Side-chain recognition between a minibinder and a GIY-YIG domain

Target sequence: MTNWYNFSEDLNLVPSTEGVYLLADTYHNVAYAGRADDLRKRLSEHPDPQNSCLRRKNIEYFAFEENSNSESRETELIDKYDPECNRT

Starting binder, 90 residues: SVFGVEVELEREEPDWLVLRLSRGDEEVKVLVLNKGVSVELVAEKSPLELDREVVEAVREYIAREKGIRAELVSIRTAGGKTRVLLRILN

Predicted starting complex, target first:
């Protein structure tokens, strides 16, 4: 998992690969964990209107990890962080 | 305490930390982000305003606890957040 990147500055650093990601609020509290077949495409869609929890939060940061076993890795991240926006 | 501001470390990582600052009954939570040549402070709107005196308390804390000396460049408030830019001194 990378360190925290800022949506306003760092999206160009995201590779167009399969992997997992974390979304965090102003204070680096993890709000969501997800996976994508294309990390750059998925993170470029932020803020995503699909999740009403994320729309209500001040999501400012992301982190990512390239991983070809992204479904299994996503489950591990959800178990580790128990993010509020994965429960709703 | 600097200007009567108490500083409590809430979370710490290699490149960032979260501080809880208080003065009397007023409190603000601050993300302190080390960007290499600069330090950025970010706070949501809070009862304790992240003004020059409160920023000075943060500057003294990071100098003492992290060995980072930095000068205030700007304080900007917009969108319900205050952002502070500090330039790291060599």
């Amino acid at each position: 998992m990378t360190n925290w990147y800022n949506f306003s500055e760092d999206l160009n650093l995201v590779p167009s690969t399969e992997g997992v990601y974390l979304l965090a609020d102003t204070y680096h509290n993890v709000a969501y964990a997800g996976r994508a077949d294309d990390l750059r495409k998925r993170l470029s869609e932020h803020p995503d209107p699909q999740n009403s929890c994320l729309r209500r939060k001040n999501i400012e940061y992301f982190a990512f990890e390239e991983n070809s076993n992204s479904e299994s890795r996503e489950t591990e991240l959800i178990d580790k962080y128990d993010p509020e926006c994965n429960r709703t | 305490s600097v200007f009567g501001v108490e500083v409590e470390l809430e979370r710490e990582e290699p490149d960032w930390l979260v501080l809880r600052l208080s003065r009397g009954d007023e409190e603000v939570k601050v993300l302190v982000l080390n960007k290499g040549v600069s330090v950025e402070l970010v706070a949501e709107k809070s009862p304790l305003e992240l003004d020059r005196e409160v920023v000075e308390a943060v500057r003294e804390y990071i100098a003492r606890e992290k060995g980072i000396r930095a000068e205030l460049v700007s304080i900007r408030t917009a969108g319900g957040k205050t952002r502070v830019l500090l330039r790291i001194l060599n």

The target was a GIY-YIG domain-containing protein from Candidatus Nealsonbacteria bacterium CG02_land_8_20_14_3_00_37_10, possibly one domain of a longer chain. The site comprised its loop residues W4, T26, Y27, H28, N29 and N58 and its strand residues D25, E60 and Y61. The binder faced these mainly with its β-strands. All structures and all gains or losses in binding were computed, and none was checked by experiment. Each round applied substitutions to the running best, initially the starting binder, and was judged against it.

1. The first round combined L31→F + K81→L. Binder L31 had packed against target H28 and Y61, while K81 had hydrogen-bonded to target T26 and formed a salt bridge with E60. The pair was predicted to be strongly deleterious. No reliable bound arrangement emerged, so crowding by phenylalanine could not be distinguished from loss of the lysine's polar contacts.

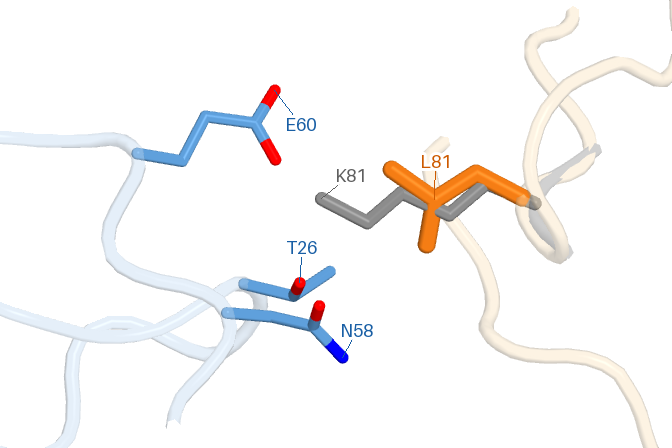
K81→L is overlaid on the earlier pose near target T26, N58 and E60, with the old side chain gray, the new one orange and target residues blue. In every panel, a dashed line is a polar contact in that particular model; the discussion ignores those that don't recur across predictions.

2. L31→M + E44→P changed the same leucine and a glutamate that hydrogen-bonded to target T26 and N58, packed against T26 and Y27, and made a backbone hydrogen bond to Y27. The prediction was strongly deleterious, with no dependable pose. Proline lacks an amide hydrogen and fits poorly in strands, making it a plausible but unproven cause.

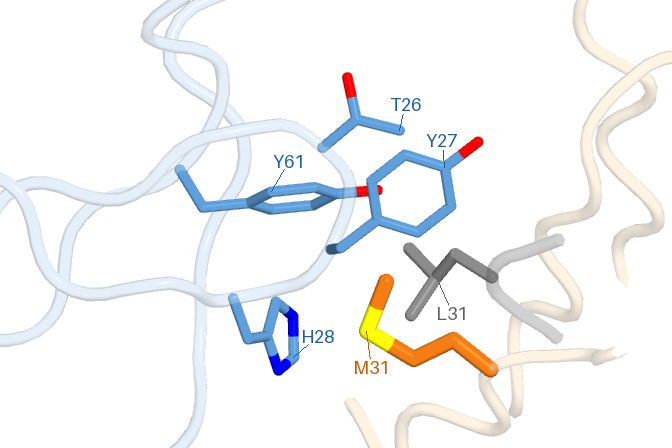
L31→M is shown with target T26, Y27, H28 and Y61.

3. In R11→Q + D15→S, the binder's arginine had hydrogen-bonded to the backbone of target Y27 and H28 and to N29, and its aspartate to target N3. This variant was also predicted to be strongly deleterious and could not be placed with confidence. Both replacements were shorter and uncharged, and may have failed to reach those partners.

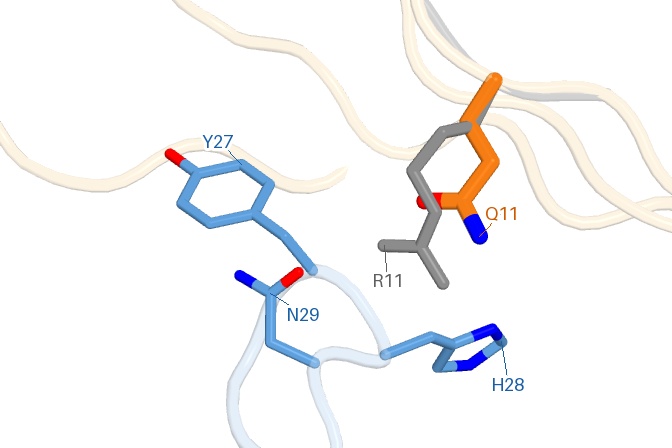
R11→Q is overlaid on the earlier pose beside target Y27, H28 and N29.

4. W16→F + L31→A made two hydrophobic side chains smaller. Binder W16 had packed against target W4 and H28 and hydrogen-bonded to H28, which L31 also touched along with Y61. The combination was predicted to be beneficial and became the running best. F16 now lay against target Y27 and H28, and A31 against Y27, although binder R11 lost its bond to the H28 backbone and D15 its bond to N3. Reduced bulk may have let the target loop settle against the sheet, but neither substitution could be credited alone.

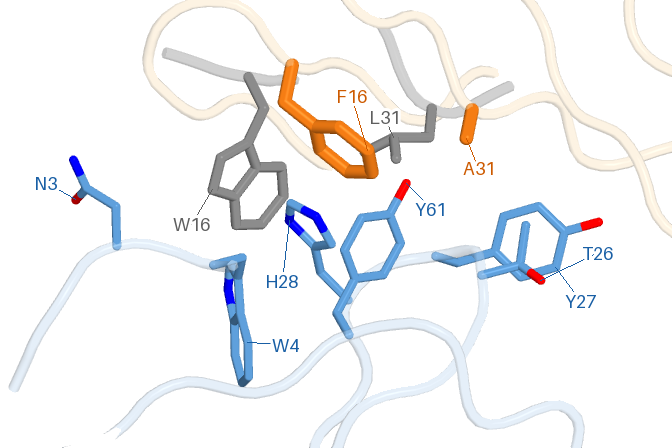
W16→F + L31→A is shown with target N3, W4, T26, Y27, H28 and Y61.

5. Next came R11→K + K29→L. Binder R11 had been bonding to the target's Y27 backbone and N29 and resting on H28; binder K29 had packed against Y27 and bonded to it through the main chain. Predicted to be beneficial, both substitutions were carried forward. K11 bonded to the backbone of both Y27 and H28 as well as to N29, and L29 preserved its predecessor's contacts, while binder K81 lost a hydrogen bond to target N58. The gain could have come from a better-placed donor, a less polar neighbor for the tyrosine ring, or both.

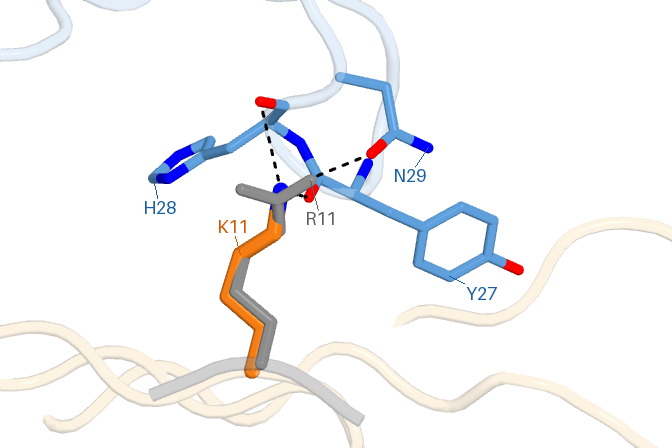
R11→K is shown with target Y27, H28 and N29.

6. E44→K + K81→R altered two binder residues that both contacted target T26 and N58, with E44 also holding Y27 and K81 pairing with E60. The result was predicted to be deleterious. K44 formed a salt bridge with target D25, bonded to the K57 backbone and stayed against T26 and Y27, while R81 kept the E60 pairing. Neither hydrogen-bonded to T26 any longer, and the new, probably exposed ion pair may have been poor compensation.

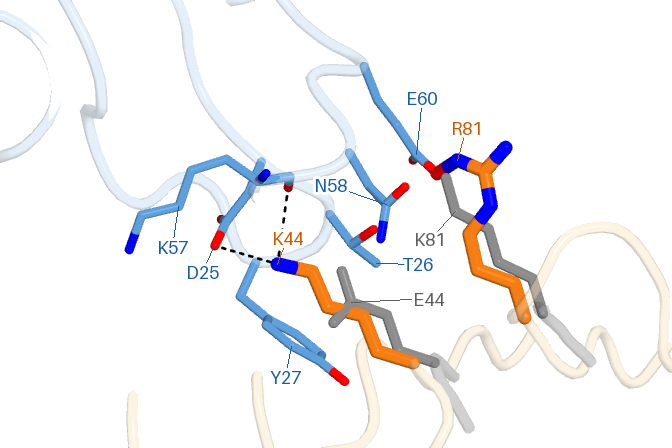
E44→K + K81→R is shown with target D25, T26, Y27, K57, N58 and E60.

7. V42→Y + R83→Q replaced a valine packed against target T26 and an arginine paired with target E60. A strongly deleterious effect was predicted, and no trustworthy complex was obtained. Tyrosine may have been too large beside T26, and glutamine could not supply a salt bridge.

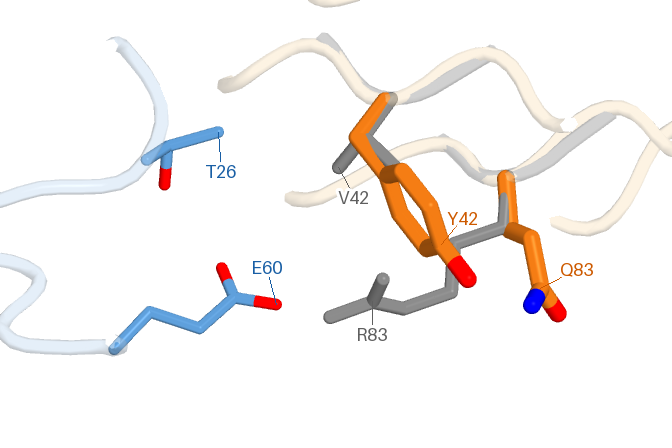
V42→Y + R83→Q is overlaid on the earlier pose near target T26 and E60.

8. V73→E + K81→M involved a valine without steady target contact and the lysine serving target T26, N58 and E60. Together they were predicted to be strongly deleterious, leaving the binding mode unresolved. Methionine gave up the lysine's polar interactions, but glutamate, less suited to strands than valine, might also have disturbed the binder's own sheet.

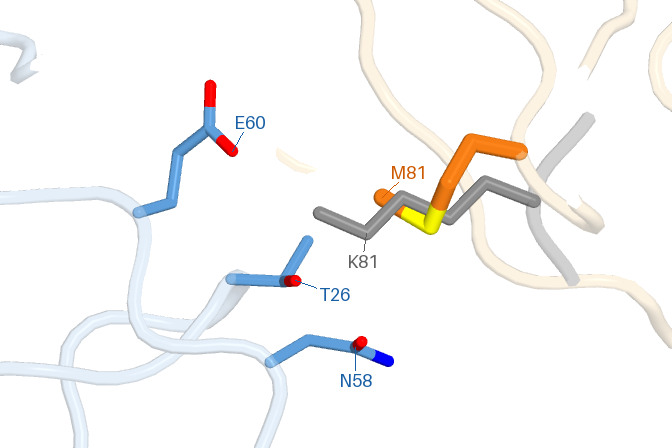
K81→M is shown with target T26, N58 and E60.

9. K11→N was made alone, at the lysine that bonded to the target's Y27 and H28 backbone and to N29. It was predicted to be strongly deleterious. Asparagine kept no steady contact with the target, and binder K81 lost its packing on N58. Hydrogen-bonding ability was apparently insufficient here without the length, and perhaps the charge, of lysine or arginine.

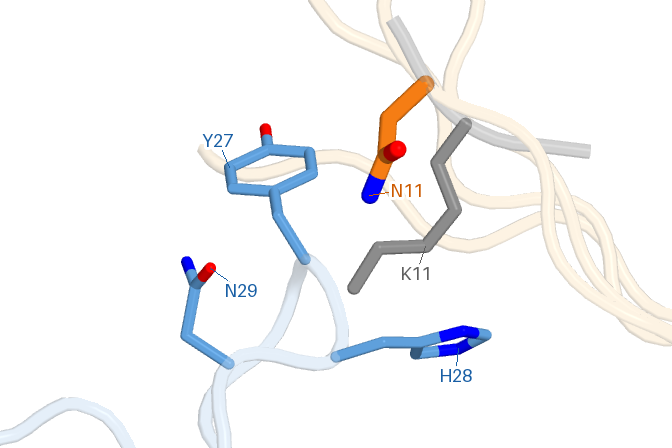
K11→N is shown with target Y27, H28 and N29.

10. K11→G + F16→D removed that lysine together with the binder's ring against target Y27 and H28. The change was predicted to be strongly deleterious, and no credible pose remained. Glycine had no side chain to reach the loop, and aspartate put a charge where aromatic packing had been; either might have sufficed.

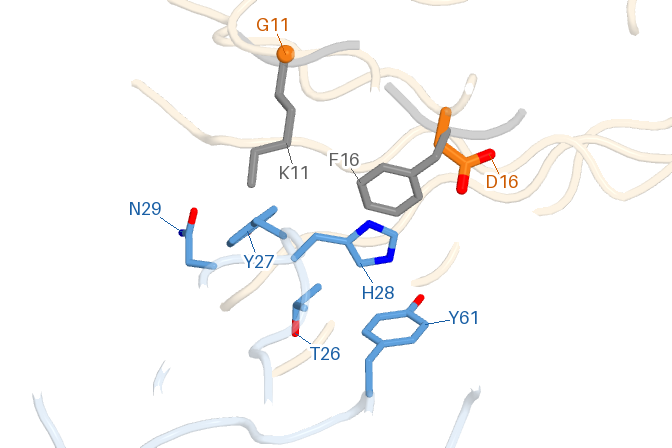
K11→G + F16→D is overlaid on the earlier pose near target T26, Y27, H28, N29 and Y61.

11. A31→L + K81→L exchanged the alanine against target Y27 and the lysine contacting target T26, N58 and E60. The prediction was again strongly deleterious, without a well-defined complex. Leucine had been accommodated at position 31 in the starting binder, but may no longer have fitted once Y27 lay against that position.

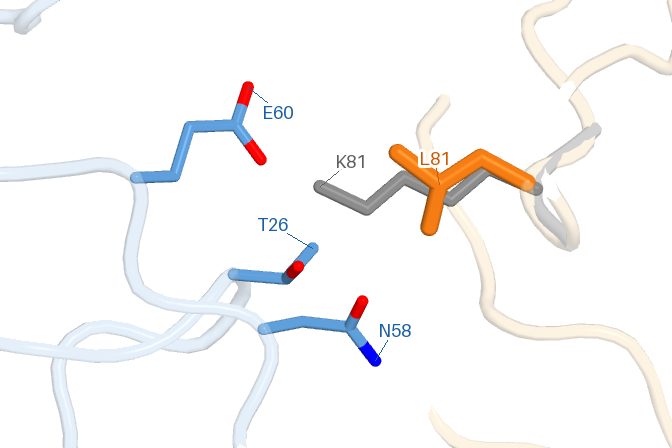
K81→L is overlaid on the earlier pose near target T26, N58 and E60.

12. E13→G + K81→L paired the same lysine substitution with removal of a glutamate that packed against and hydrogen-bonded to target H28. This was predicted to be roughly neutral, and the running best stood. G13 made no steady contact, and L81 only grazed target T26 and E60. Binder D15 gained contacts with target N3 and W4, and F16 with W4, while F16 and A31 left Y27 and E44 stopped packing on N58. The gains may have offset the losses. Tolerance of L81 here cast suspicion on A31→L in the preceding round, unless glycine had been compensating.

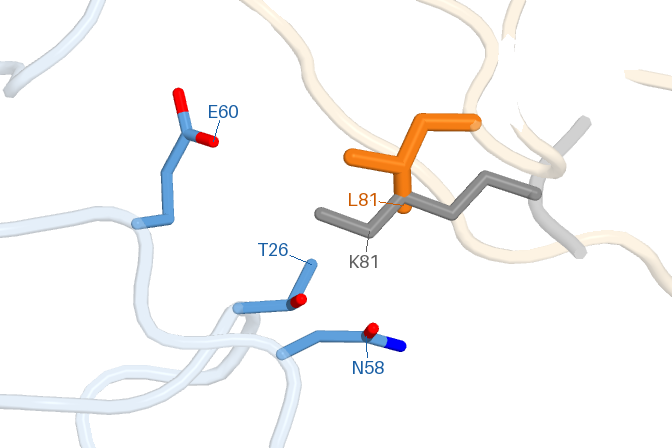
K81→L is shown with target T26, N58 and E60.

13. F16→Y added a hydroxyl to the binder ring packed against target Y27 and H28. This single substitution was predicted to be deleterious. Tyrosine retained the packing and gained a hydrogen bond to the target's T26 backbone, so the contacts did not explain the decline. Stripping water from the hydroxyl may have cost more than the bond returned.

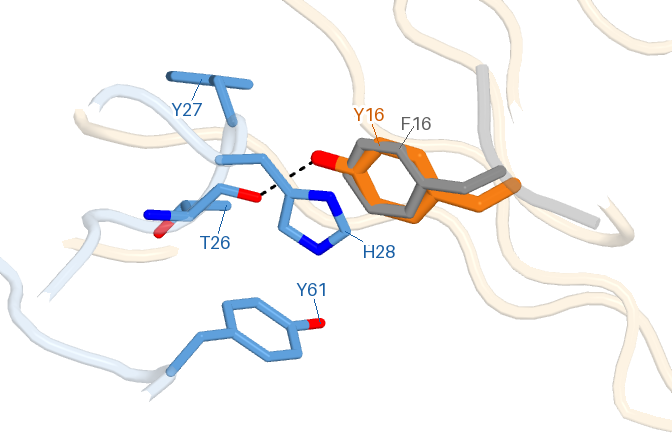
F16→Y is shown with target T26, Y27, H28 and Y61.

14. E13→V + E44→D changed the glutamate at target H28 and the one spanning target T26, Y27 and N58. The variant was predicted to be strongly deleterious, and its placement was uncertain. Since position 13 had tolerated glycine in another pairing, the shorter reach of aspartate was a reasonable suspect, although valine was not cleared.

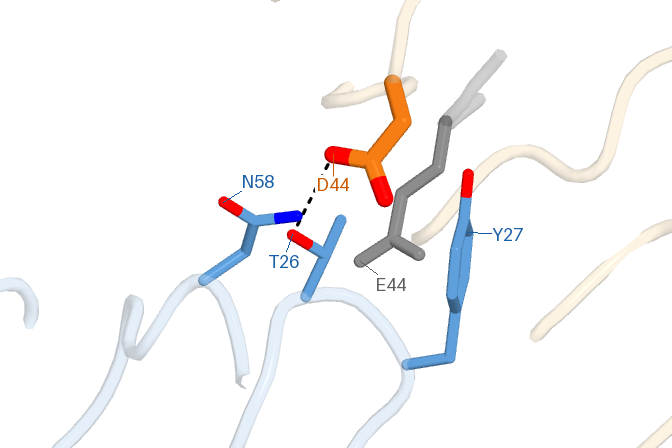
E44→D is shown with target T26, Y27 and N58.

15. L29→W + A43→M enlarged two binder residues at target Y27, where the leucine had packed and made a backbone bond and the alanine had made only glancing contact. The enlargement was predicted to be strongly deleterious. Both new residues kept the old contacts, but binder E44 lost its packing against target T26 and N58. The added bulk may have displaced the neighboring part of the interface.

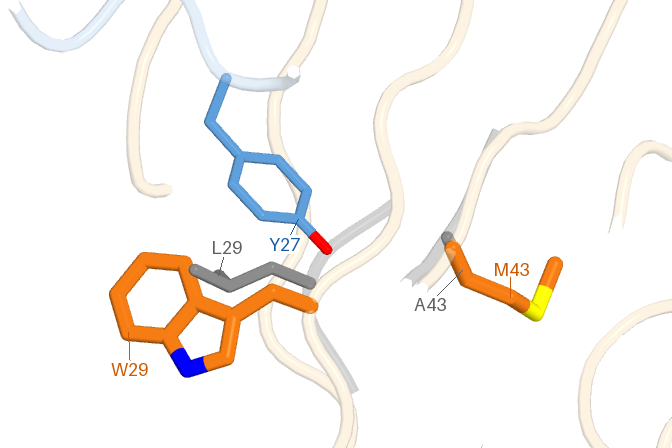
L29→W + A43→M is shown with target Y27.

16. A31→M + R83→Q acted on the alanine against target Y27 and the arginine paired with target E60. It too was predicted to be strongly deleterious, yielding no convincing pose. Crowding at position 31 and loss of the salt bridge were both plausible, but neither was tested alone.

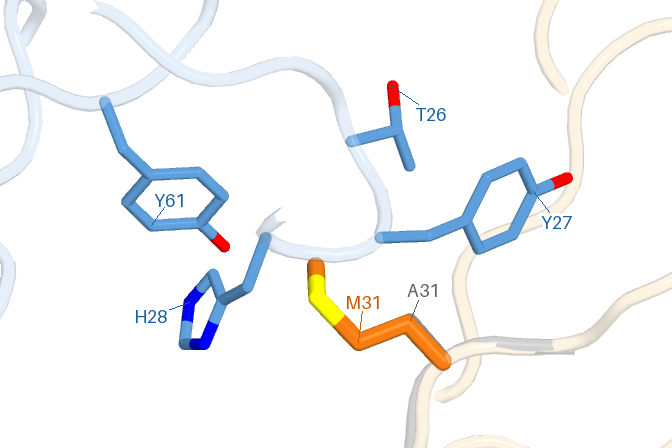
A31→M is overlaid on the earlier pose near target T26, Y27, H28 and Y61.

17. K11→R + K81→F replaced the lysine bonded to target Y27, H28 and N29 and the lysine contacting target T26, N58 and E60. The outcome was predicted to be deleterious. R11 rested on H28 without bonding to its backbone, and F81 touched only N58. Binder E44 lost its packing on T26 and all contact with N58. A poorer fit of arginine to the loop, or the bulk of the new ring, could have been responsible.

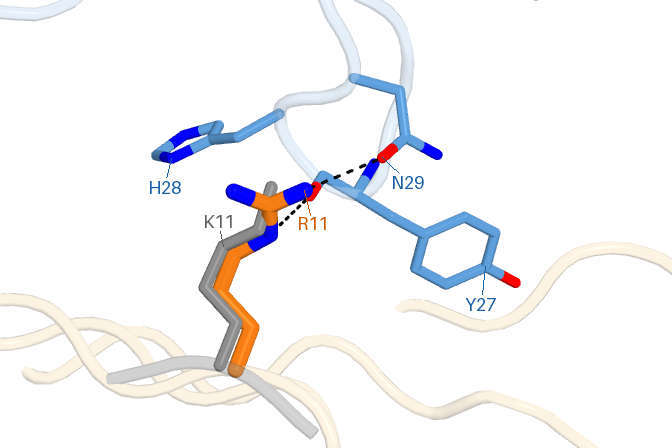
K11→R is shown with target Y27, H28 and N29.

18. K81→I, made alone, replaced the lysine that hydrogen-bonded to target T26, packed on N58 and paired with E60. It was predicted to be beneficial and became the running best. I81 kept only the N58 packing, while binder E44 lost contact with N58 and came close to the like-charged target D25. These contacts did not explain the gain. Isoleucine's β-branched shape may have steadied the strand in a way that leucine, methionine and phenylalanine would not, while binder R83 continued to pair with E60.

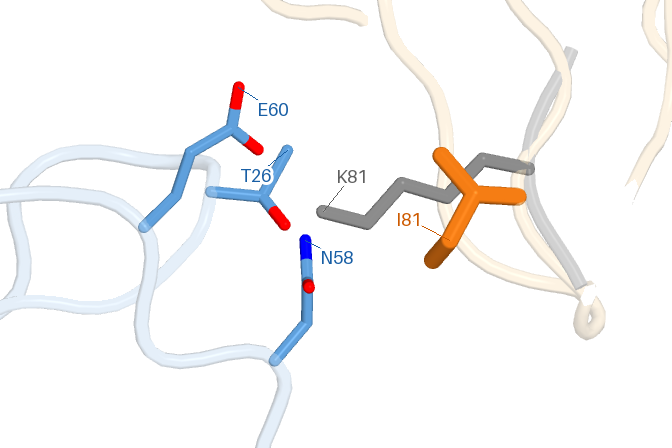
K81→I is shown with target T26, N58 and E60.

The best design overall carried R11→K + W16→F + K29→L + L31→A + K81→I. It was predicted to bind far better than the starting binder, and its interface was modelled with confidence.

Final sequence: SVFGVEVELEKEEPDFLVLRLSRGDEEVLVAVLNKGVSVELVAEKSPLELDREVVEAVREYIAREKGIRAELVSIRTAGGITRVLLRILN

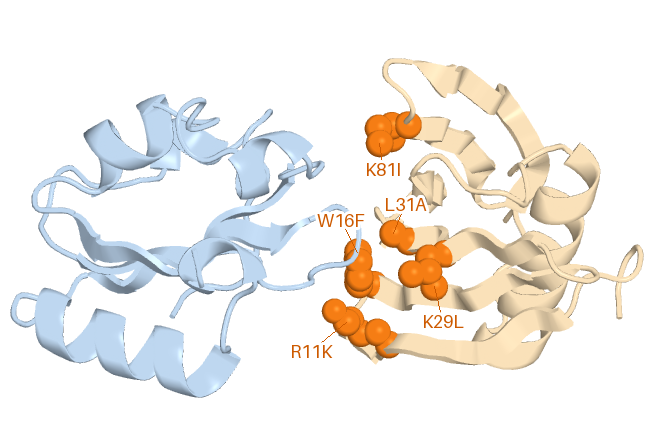
The whole final complex is shown with the target pale blue, the binder pale orange and side chains differing from the start as orange spheres.

The predictions favored a binder built around the target's T26–N29 loop. Target Y27 was met by a nonpolar surface of binder F16, V18, L29 and A31, with backbone hydrogen bonds from binder positions 29 and 44. A long, positive donor at position 11, preferably lysine, reached the target's Y27 and H28 backbone and N29, while binder E13 made a seemingly less essential bond to H28. Binder V42 and E44 held target T26, the glutamate supplying a hydrogen bond. Beside them, the predictions favored isoleucine at position 81 against target N58, with binder R83 retained opposite target E60.

Single substitutions argued against a short polar side chain at binder position 11 and a hydroxyl on the ring at 16. Paired substitutions argued, less certainly, against added bulk at 29, 31, 42 or 43, against shortening E44 or replacing it with proline or lysine, and against neutralizing R83. Overall, the predictions favored moderate-sized nonpolar side chains and well-placed polar ones, and an extra hydrogen bond or salt bridge was no assurance of improvement.